Researcher: The target is orotate phosphoribosyltransferase from a Myxococcales bacterium: MSTAETSNRKRLFDLLKTLSYENRDVVLASGSASNEYVDCKQTALHPEGAKVLGAELFSLCEAIEAQVGQMGLGVGGMAIGADPLATATSLAAYDRGRHLPAYLVRKEPKSHGTQEYLEGLKNIPAGANVLMVEDVVTTGGSTLKAVERVRASGLNPIGVAVIIDREVGGMTNLKEQGLFAQALFKLSDFRE

The starting minibinder is: SEEERFEKYVEENSPEALERVMTVLAELAEKGAEEIREVIRRAREGEMSYKEAMREAMKIYRRQ

Folding the sequences together gives this model.
Amino acid sequence: MSTAETSNRKRLFDLLKTLSYENRDVVLASGSASNEYVDCKQTALHPEGAKVLGAELFSLCEAIEAQVGQMGLGVGGMAIGADPLATATSLAAYDRGRHLPAYLVRKEPKSHGTQEYLEGLKNIPAGANVLMVEDVVTTGGSTLKAVERVRASGLNPIGVAVIIDREVGGMTNLKEQGLFAQALFKLSDFRE
Amino acid sequence: SEEERFEKYVEENSPEALERVMTVLAELAEKGAEEIREVIRRAREGEMSYKEAMREAMKIYRRQ
């Protein structure tokens, strides 16, 4: 068992719990439910966070590839949350001797035209299989929109590496739409 | 075929990459994680090939 990989996963969990996860459990007189807040950007924009996220997301991408039997030639996802993730994953791949260029999926096009949603296409072969990264999956809607834009640019998403599944049905929705997706953590993992 | 894709994947990836995959599968497994960790140990110690280890680890994981 790789000591570095086990250490990165544990450190990533700790960073996410400290920097990104907040449980606002407030016991009201009525007994109302609390709201859980998660913002992965706080970890992704942290220097050590970016390093460990990249390593863990790249390893998850490898596991996705093994399970689907296809390798990706790019890694990317929906802005802005995926932007640091795509780069971090690409750099982790590079450190391990693998060429995996990053791409970005814009929420708004650069100008009129469908192909102007993606950044980084120059580095990715036309028609390539690609991996997707996502910080948090809730309903899966943002992910499906990103997939639509990636496909419209002629690329084939083979799977989605997710940091956190909020456990509100999004991962099941992605599966029902024929999209392979796996998450490093579930929101419930952060509860004590 | 699925078997041909599996064999190609194993042939194209280093032992280190295959260990990372099996480690992730063990970390994500709701059951069988210790069984996968034992498969990794056996591959690392030469008791089974990395191809055999990957096949076994994926089989264990897919029982989820």
């Amino acid at each position: 068992m790789s000591t570095a990989e086990t250490s990165n996963r544990k450190r990533l969990f700790d960073l996410l719990k400290t920097l990104s996860y907040e449980n606002r459990d407030v016991v009201l007189a009525s007994g109302s439910a609390s709201n859980e807040y998660v913002d992965c950007k706080q970890t992704a924009l942290h220097p050590e966070g970016a390093k460990v996220l990249g390593a863990e997301l790249f390893s998850l991408c490898e596991a996705i590839e093994a399970q689907v039997g296809q390798m990706g030639l790019g890694v990317g996802g929906m802005a802005i949350g995926a932007d640091p993730l795509a780069t971090a994953t690409s750099l982790a791949a590079y450190d391990r001797g693998r060429h995996l260029p990053a791409y970005l999926v814009r929420k708004e096009p650069k100008s009129h035209g469908t192909q102007e949603y993606l950044e980084g296409l120059k580095n990715i072969p036309a028609g390539a299989n690609v991996l997707m990264v996502e910080d948090v999956v809730t309903t899966g809607g943002s992910t499906l929109k990103a997939v639509e834009r990636v496909r419209a640019s002629g690329l084939n998403p083979i799977g989605v590496a997710v940091i956190i599944d909020r456990e509100v049905g999004g991962m099941t929705n992605l599966k029902e739409q024929g999209l392979f997706a796996q998450a490093l953590f579930k929101l419930s993992d952060f509860r004590e | 075929s699925e078997e041909e894709r599996f064999e190609k994947y194993v042939e194209e990836n280093s032992p280190e990459a295959l260990e990372r995959v099996m480690t992730v599968l063990a970390e994500l497994a709701e059951k069988g994680a210790e069984e996968i960790r034992e498969v990794i140990r056996r591959a690392r110690e030469g008791e089974m090939s990395y191809k055999e280890a990957m096949r076994e680890a994926m089989k264990i994981y897919r029982r989820q």

Modeller: All structures and binding outcomes here are computed predictions, not measurements.

Researcher: Does the binder attach better after Leu25→Thr and Glu27→Arg?

Modeller: No, it is predicted to attach less well. On the binder's second helix, Leu25 rests against target Gln67, and Glu27 forms a salt bridge with target Arg9. This design has no reliable pose. Arg27 might repel Arg9, but either replacement could be responsible.

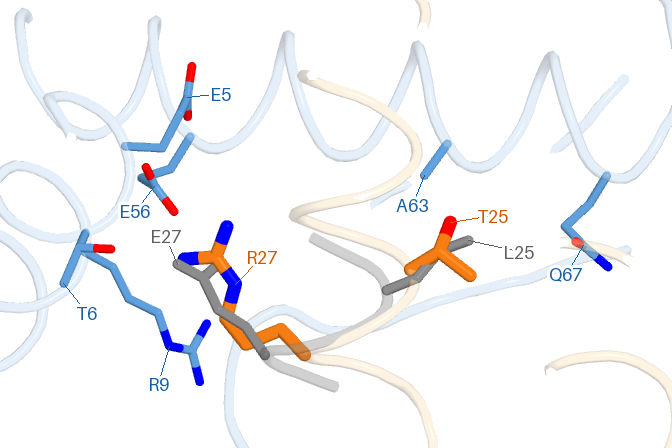
Leu25→Thr and Glu27→Arg near target Arg9, Glu56 and Gln67, with old side chains gray, new ones orange and target residues blue. The close-ups each come from a single predicted structure, whose polar contacts are dashed; the description keeps to bonds found in a majority of the models.

Researcher: Does it bind better with Glu27→Val?

Modeller: Yes, far better in the prediction. Valine gives up the salt bridge but still lies against target Arg9, and binder Met58 gains contact with target Ala66. A shorter side chain may fit better, and removing the negative charge near target Glu56 may help. This becomes the template.

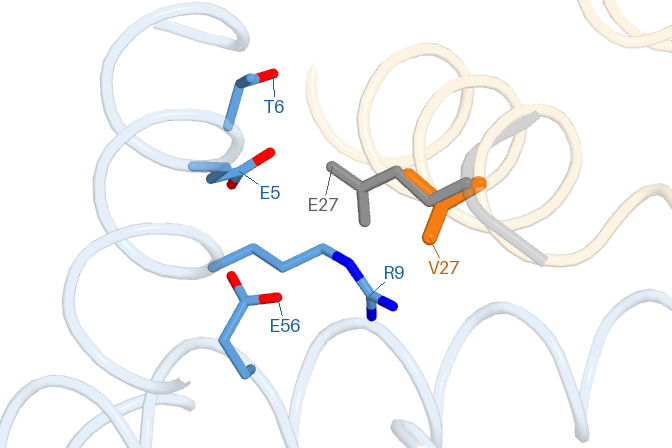
Glu27→Val beside target Arg9 and Glu56.

Researcher: Would I regret ordering Arg20→Gln?

Modeller: Probably; predicted binding gets far worse. Arg20, on the second helix, forms salt bridges with target Glu5 and Glu62 and lies against target Arg96 despite their like charges. Neutral glutamine cannot form those bridges, which may explain why no dependable pose emerges.

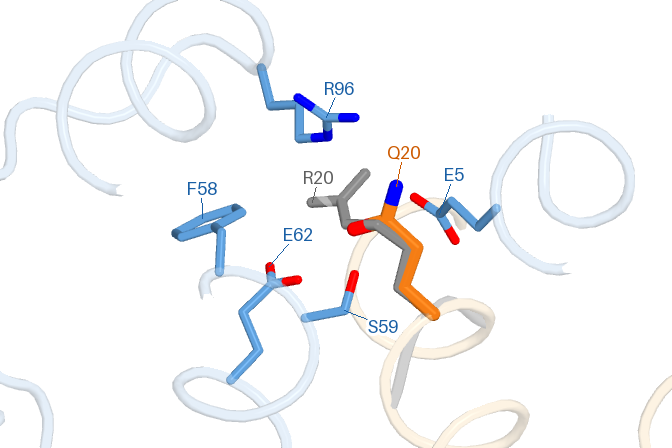
Arg20→Gln overlaid on the template's pose, near target Glu5, Glu62 and Arg96.

Researcher: Would Arg44→Gln be a step backward?

Modeller: No, the prediction is more like standing still. Arg44, on the third helix, hydrogen-bonds to target Ser2, while glutamine makes no lasting contact. That bond seems dispensable, and the template stays.

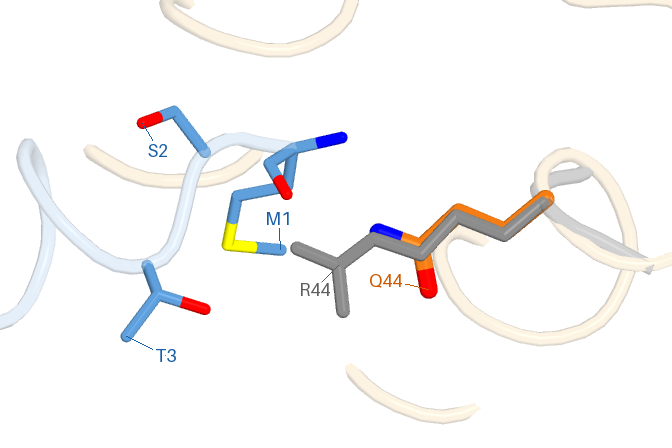
Arg44→Gln near target Met1, Ser2 and Thr3.

Researcher: Do Ala17→Val, Glu19→Gln and Arg20→His improve attachment?

Modeller: No, the computed attachment is far weaker. In the template's second helix, Ala17 grazes target Glu62, Glu19 hydrogen-bonds to target Ser2, and Arg20 makes its salt bridges. The new pose is uncertain. Histidine, shorter and mostly neutral, is a plausible cause, though it is not isolated.

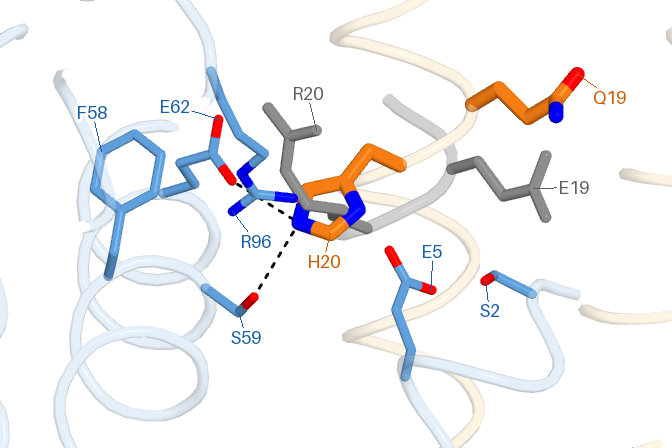
Glu19→Gln and Arg20→His near target Ser2, Glu5 and Glu62.

Researcher: Is binding better with Glu19→Asp and Arg20→Asn?

Modeller: No, it is expected to be worse. Asp19 hardly reaches target Ser2, losing the hydrogen bond. Asn20 hydrogen-bonds to target Ser59 and Glu62, apparently a poor exchange for arginine's salt bridges.

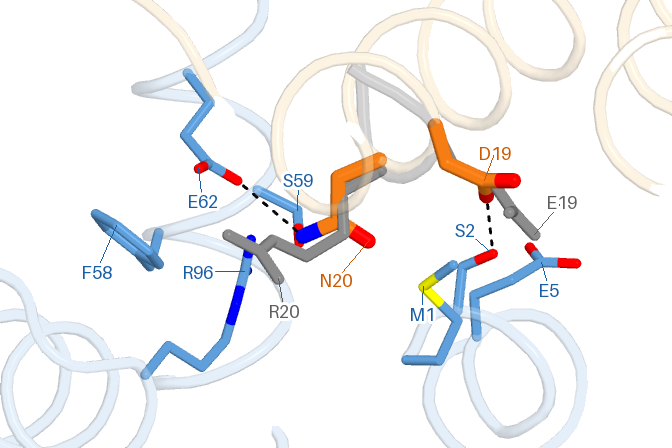
Glu19→Asp and Arg20→Asn near target Ser2, Ser59 and Glu62.

Researcher: Is Arg20→Asn alone an order I'd regret?

Modeller: Probably, as modelled binding is far worse. Asn20 hydrogen-bonds to target Glu62 and binder Thr23 gains contact with target Glu5, but the salt bridges are gone. The contacts don't establish why the loss is milder alongside Asp19.

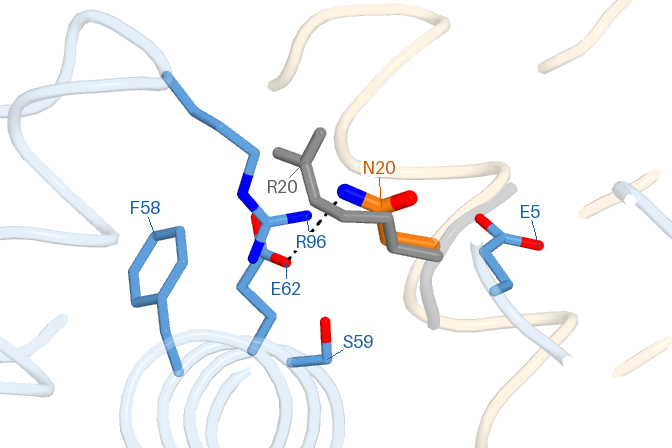
Arg20→Asn near target Glu5, Glu62 and Arg96.

Researcher: Would Asn13→Gln, Val24→Thr and Val27→Asp set the binder back?

Modeller: No, they are a predicted step forward. In the loop after the first helix, the longer Gln13 settles against target Met71, which asparagine only brushes. Thr24, similar in shape to valine, keeps contact with target Leu60 and Ala63 but loses Ser59. Asp27 restores the salt bridge to target Arg9 with a shorter side chain than the original glutamate. No single replacement can take the credit, and all three enter the template.

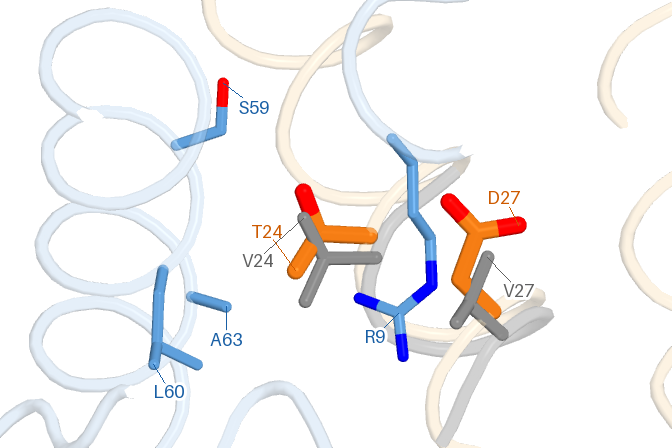
Val24→Thr and Val27→Asp beside target Arg9, Ser59, Leu60 and Ala63.

Researcher: Does it attach better after Arg20→Tyr and Thr24→Trp?

Modeller: No, far less well by prediction, with no trustworthy pose. Tyrosine cannot reproduce Arg20's salt bridge to target Glu62, and tryptophan may be too bulky where Thr24 meets target Leu60 and Ala63.

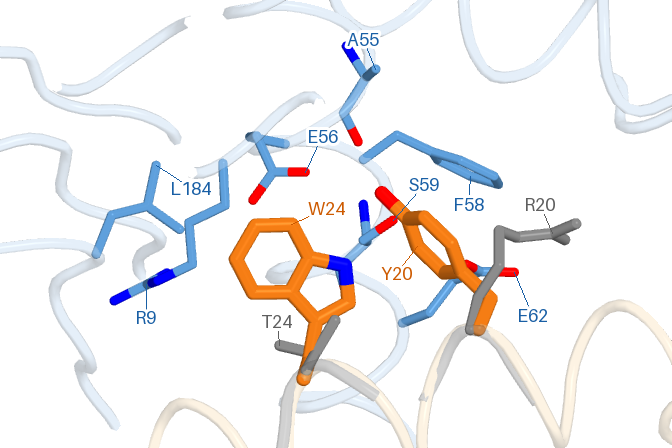
Arg20→Tyr and Thr24→Trp overlaid on the template's pose, near target Glu56, Ser59 and Glu62.

Researcher: Does it bind better with Val21→Leu?

Modeller: No, computed binding is far worse. Val21, on the second helix, sits against target Glu62 and Ala63; leucine keeps only Glu62. Binder Leu28 gains contact with target Leu60, but Thr24 loses Leu60 and Ala63, and Asp27 loses its salt bridge. The larger side chain probably stops the helix from seating closely.

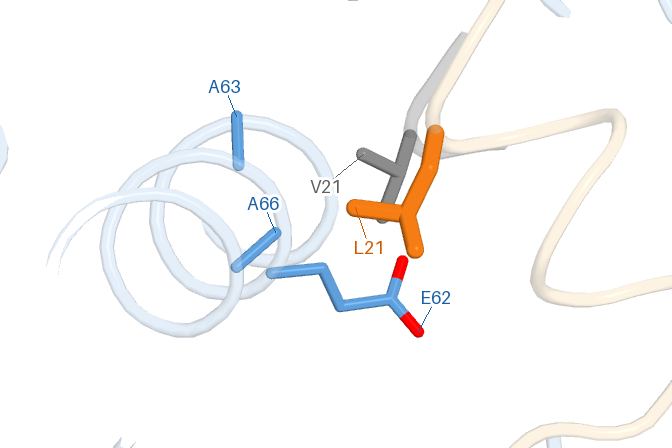
Val21→Leu beside target Glu62, Ala63 and Ala66.

Researcher: Would I regret Tyr9→Asn?

Modeller: Probably; expected binding falls sharply. Tyr9, on the binder's first helix, covers target Glu65, Ala66 and Met71. Small, polar asparagine leaves the pose unresolved, suggesting that this patch needs a broad ring.

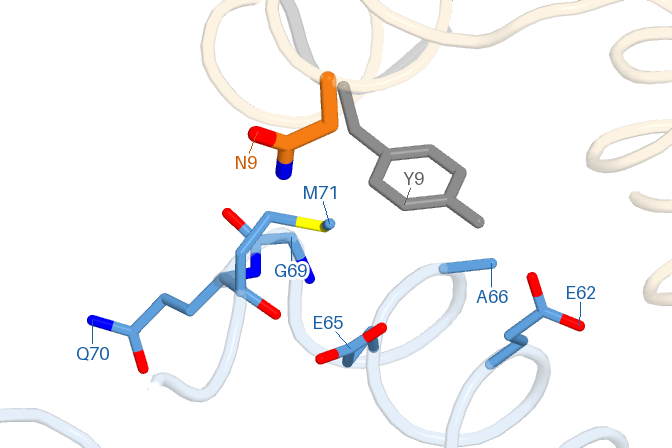
Tyr9→Asn overlaid on the template's pose, near target Glu65, Ala66 and Met71.

Researcher: Would Arg5→Lys with Tyr9→Trp be a step backward?

Modeller: No, a step forward in the prediction. On the first helix, Lys5 keeps arginine's contact with target Gly69 but loses its hydrogen bond to the backbone of target Val68. Trp9 covers target Glu65 and Ala66 without Met71, and binder Asp27 loses its salt bridge. These losses don't explain the gain. The larger ring may pack better, but its effect cannot be separated from lysine's. Both join the template.

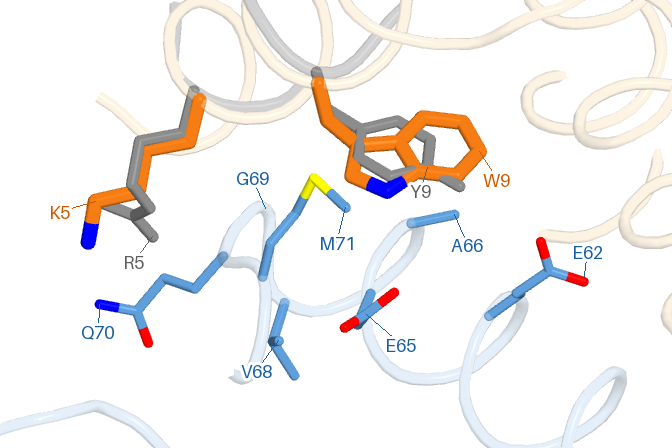
Arg5→Lys and Tyr9→Trp near target Glu65, Ala66, Val68 and Gly69.

Researcher: Is attachment better after Arg20→Glu?

Modeller: No, it is predicted to be far weaker. The binder takes a different pose, with Glu20 against target His99. Reversing the charge probably turns the attraction to target Glu62 into repulsion.

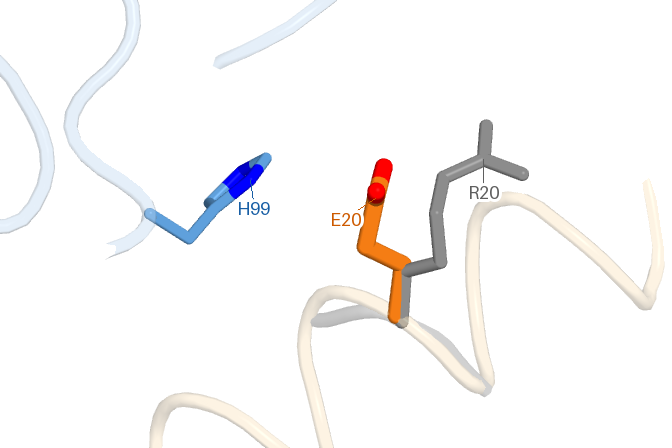
Arg20→Glu near target His99, with the template overlaid on the new pose.

Researcher: Is binding better with Arg20→Tyr and Leu28→Glu?

Modeller: No, modelled binding is far worse, and no convincing pose appears. Besides removing Arg20's charge, this design puts an acid where the second helix's Leu28 skims target Arg9, Leu60, Gln182, Ala183 and Leu184. That partly nonpolar surface may suit glutamate poorly.

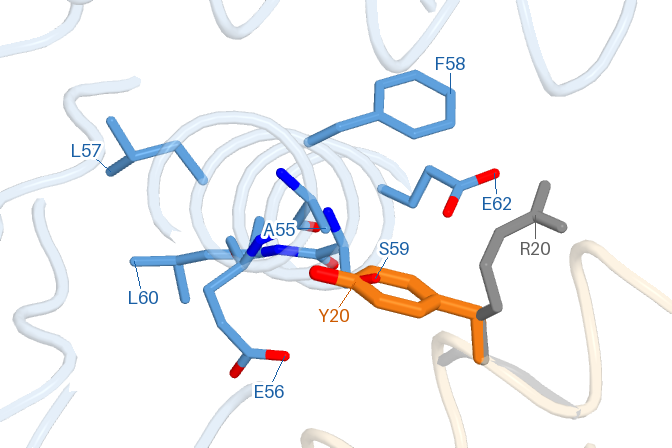
Arg20→Tyr overlaid on the template's pose, near target Phe58, Ser59 and Glu62.

Researcher: Would I regret Arg20→Tyr by itself?

Modeller: Probably; predicted binding worsens. Tyr20 still lies against target Arg96, and binder Leu28 gains contact with target Gln182, but the salt bridge to target Glu62 is lost. The milder decline suggests that Trp24 and Glu28 add harm in their designs, although the Trp24 design uses an earlier template.

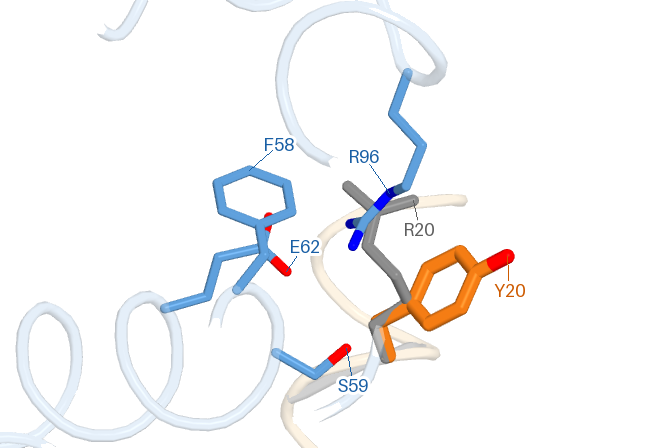
Arg20→Tyr near target Glu62 and Arg96.

Researcher: Would Phe6→Pro, Leu25→Ala and Arg62→Lys set it back?

Modeller: Yes, predicted binding worsens greatly, with no reliable pose. Binder Phe6 lightly touches target Ala66 and Gly69, and Leu25 grazes target Ala63 and Gln67. Binder Arg62, on the fourth helix, hydrogen-bonds to Gln67's backbone. Proline may disrupt the first helix, but the three effects cannot be separated.

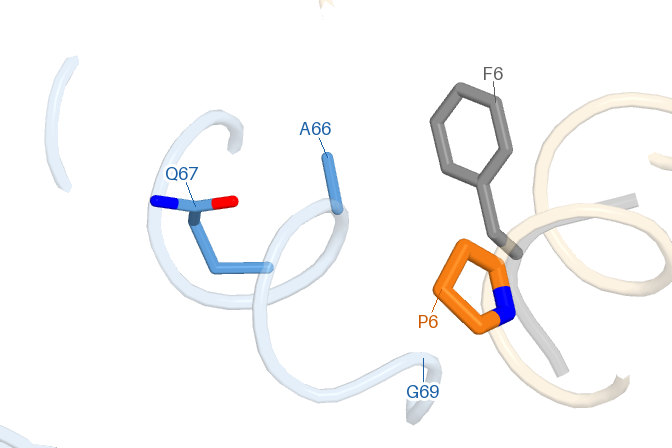
Phe6→Pro near target Ala66, Gln67 and Gly69.

Researcher: Which design is best overall?

Modeller: The template carrying Lys5, Trp9, Gln13, Thr24 and Asp27. It has a confident modelled interface and is predicted to bind far better than the start: SEEEKFEKWVEEQSPEALERVMTTLADLAEKGAEEIREVIRRAREGEMSYKEAMREAMKIYRRQ

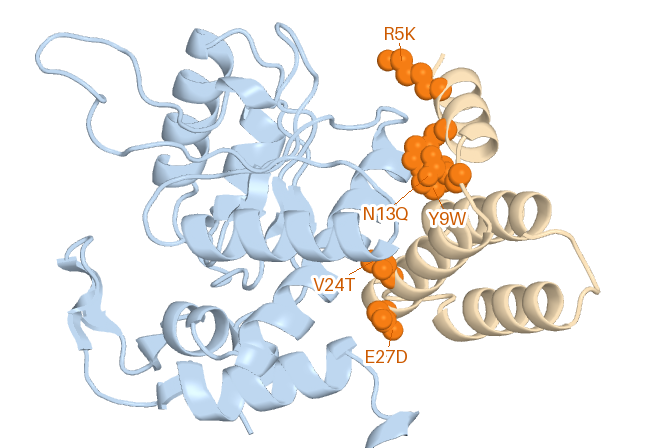
The final complex, with the target pale blue, the binder pale orange and side chains that differ from the start as orange spheres.

Researcher: What does this target want from a binder?

Modeller: The predictions favor close packing along the target helix that carries Leu60 through Gln67. Binder position 20 wants arginine, paired with target Glu62; every alternative tried fares worse. Position 9 favors a large aromatic over target Glu65 and Ala66. Compact side chains suit positions 21 and 24 around target Ala63: valine at 21, and threonine or valine at 24. Position 27 favors short valine or aspartate against target Arg9, with no salt bridge required.

Binder Lys5 against target Gly69, Met58 against Ala66 and Gln67, and hydrogen bonds from binder Tyr61 and Arg62 to target Gln182 and the Gln67 backbone complete the interface, though none is tested alone.

The predictions argue against losing or reversing the charge at 20, a small polar residue at 9, and extra bulk at 21. Tryptophan at 24, arginine at 27, glutamate at 28 and proline at 6 are also suspect, though each appears only in combination.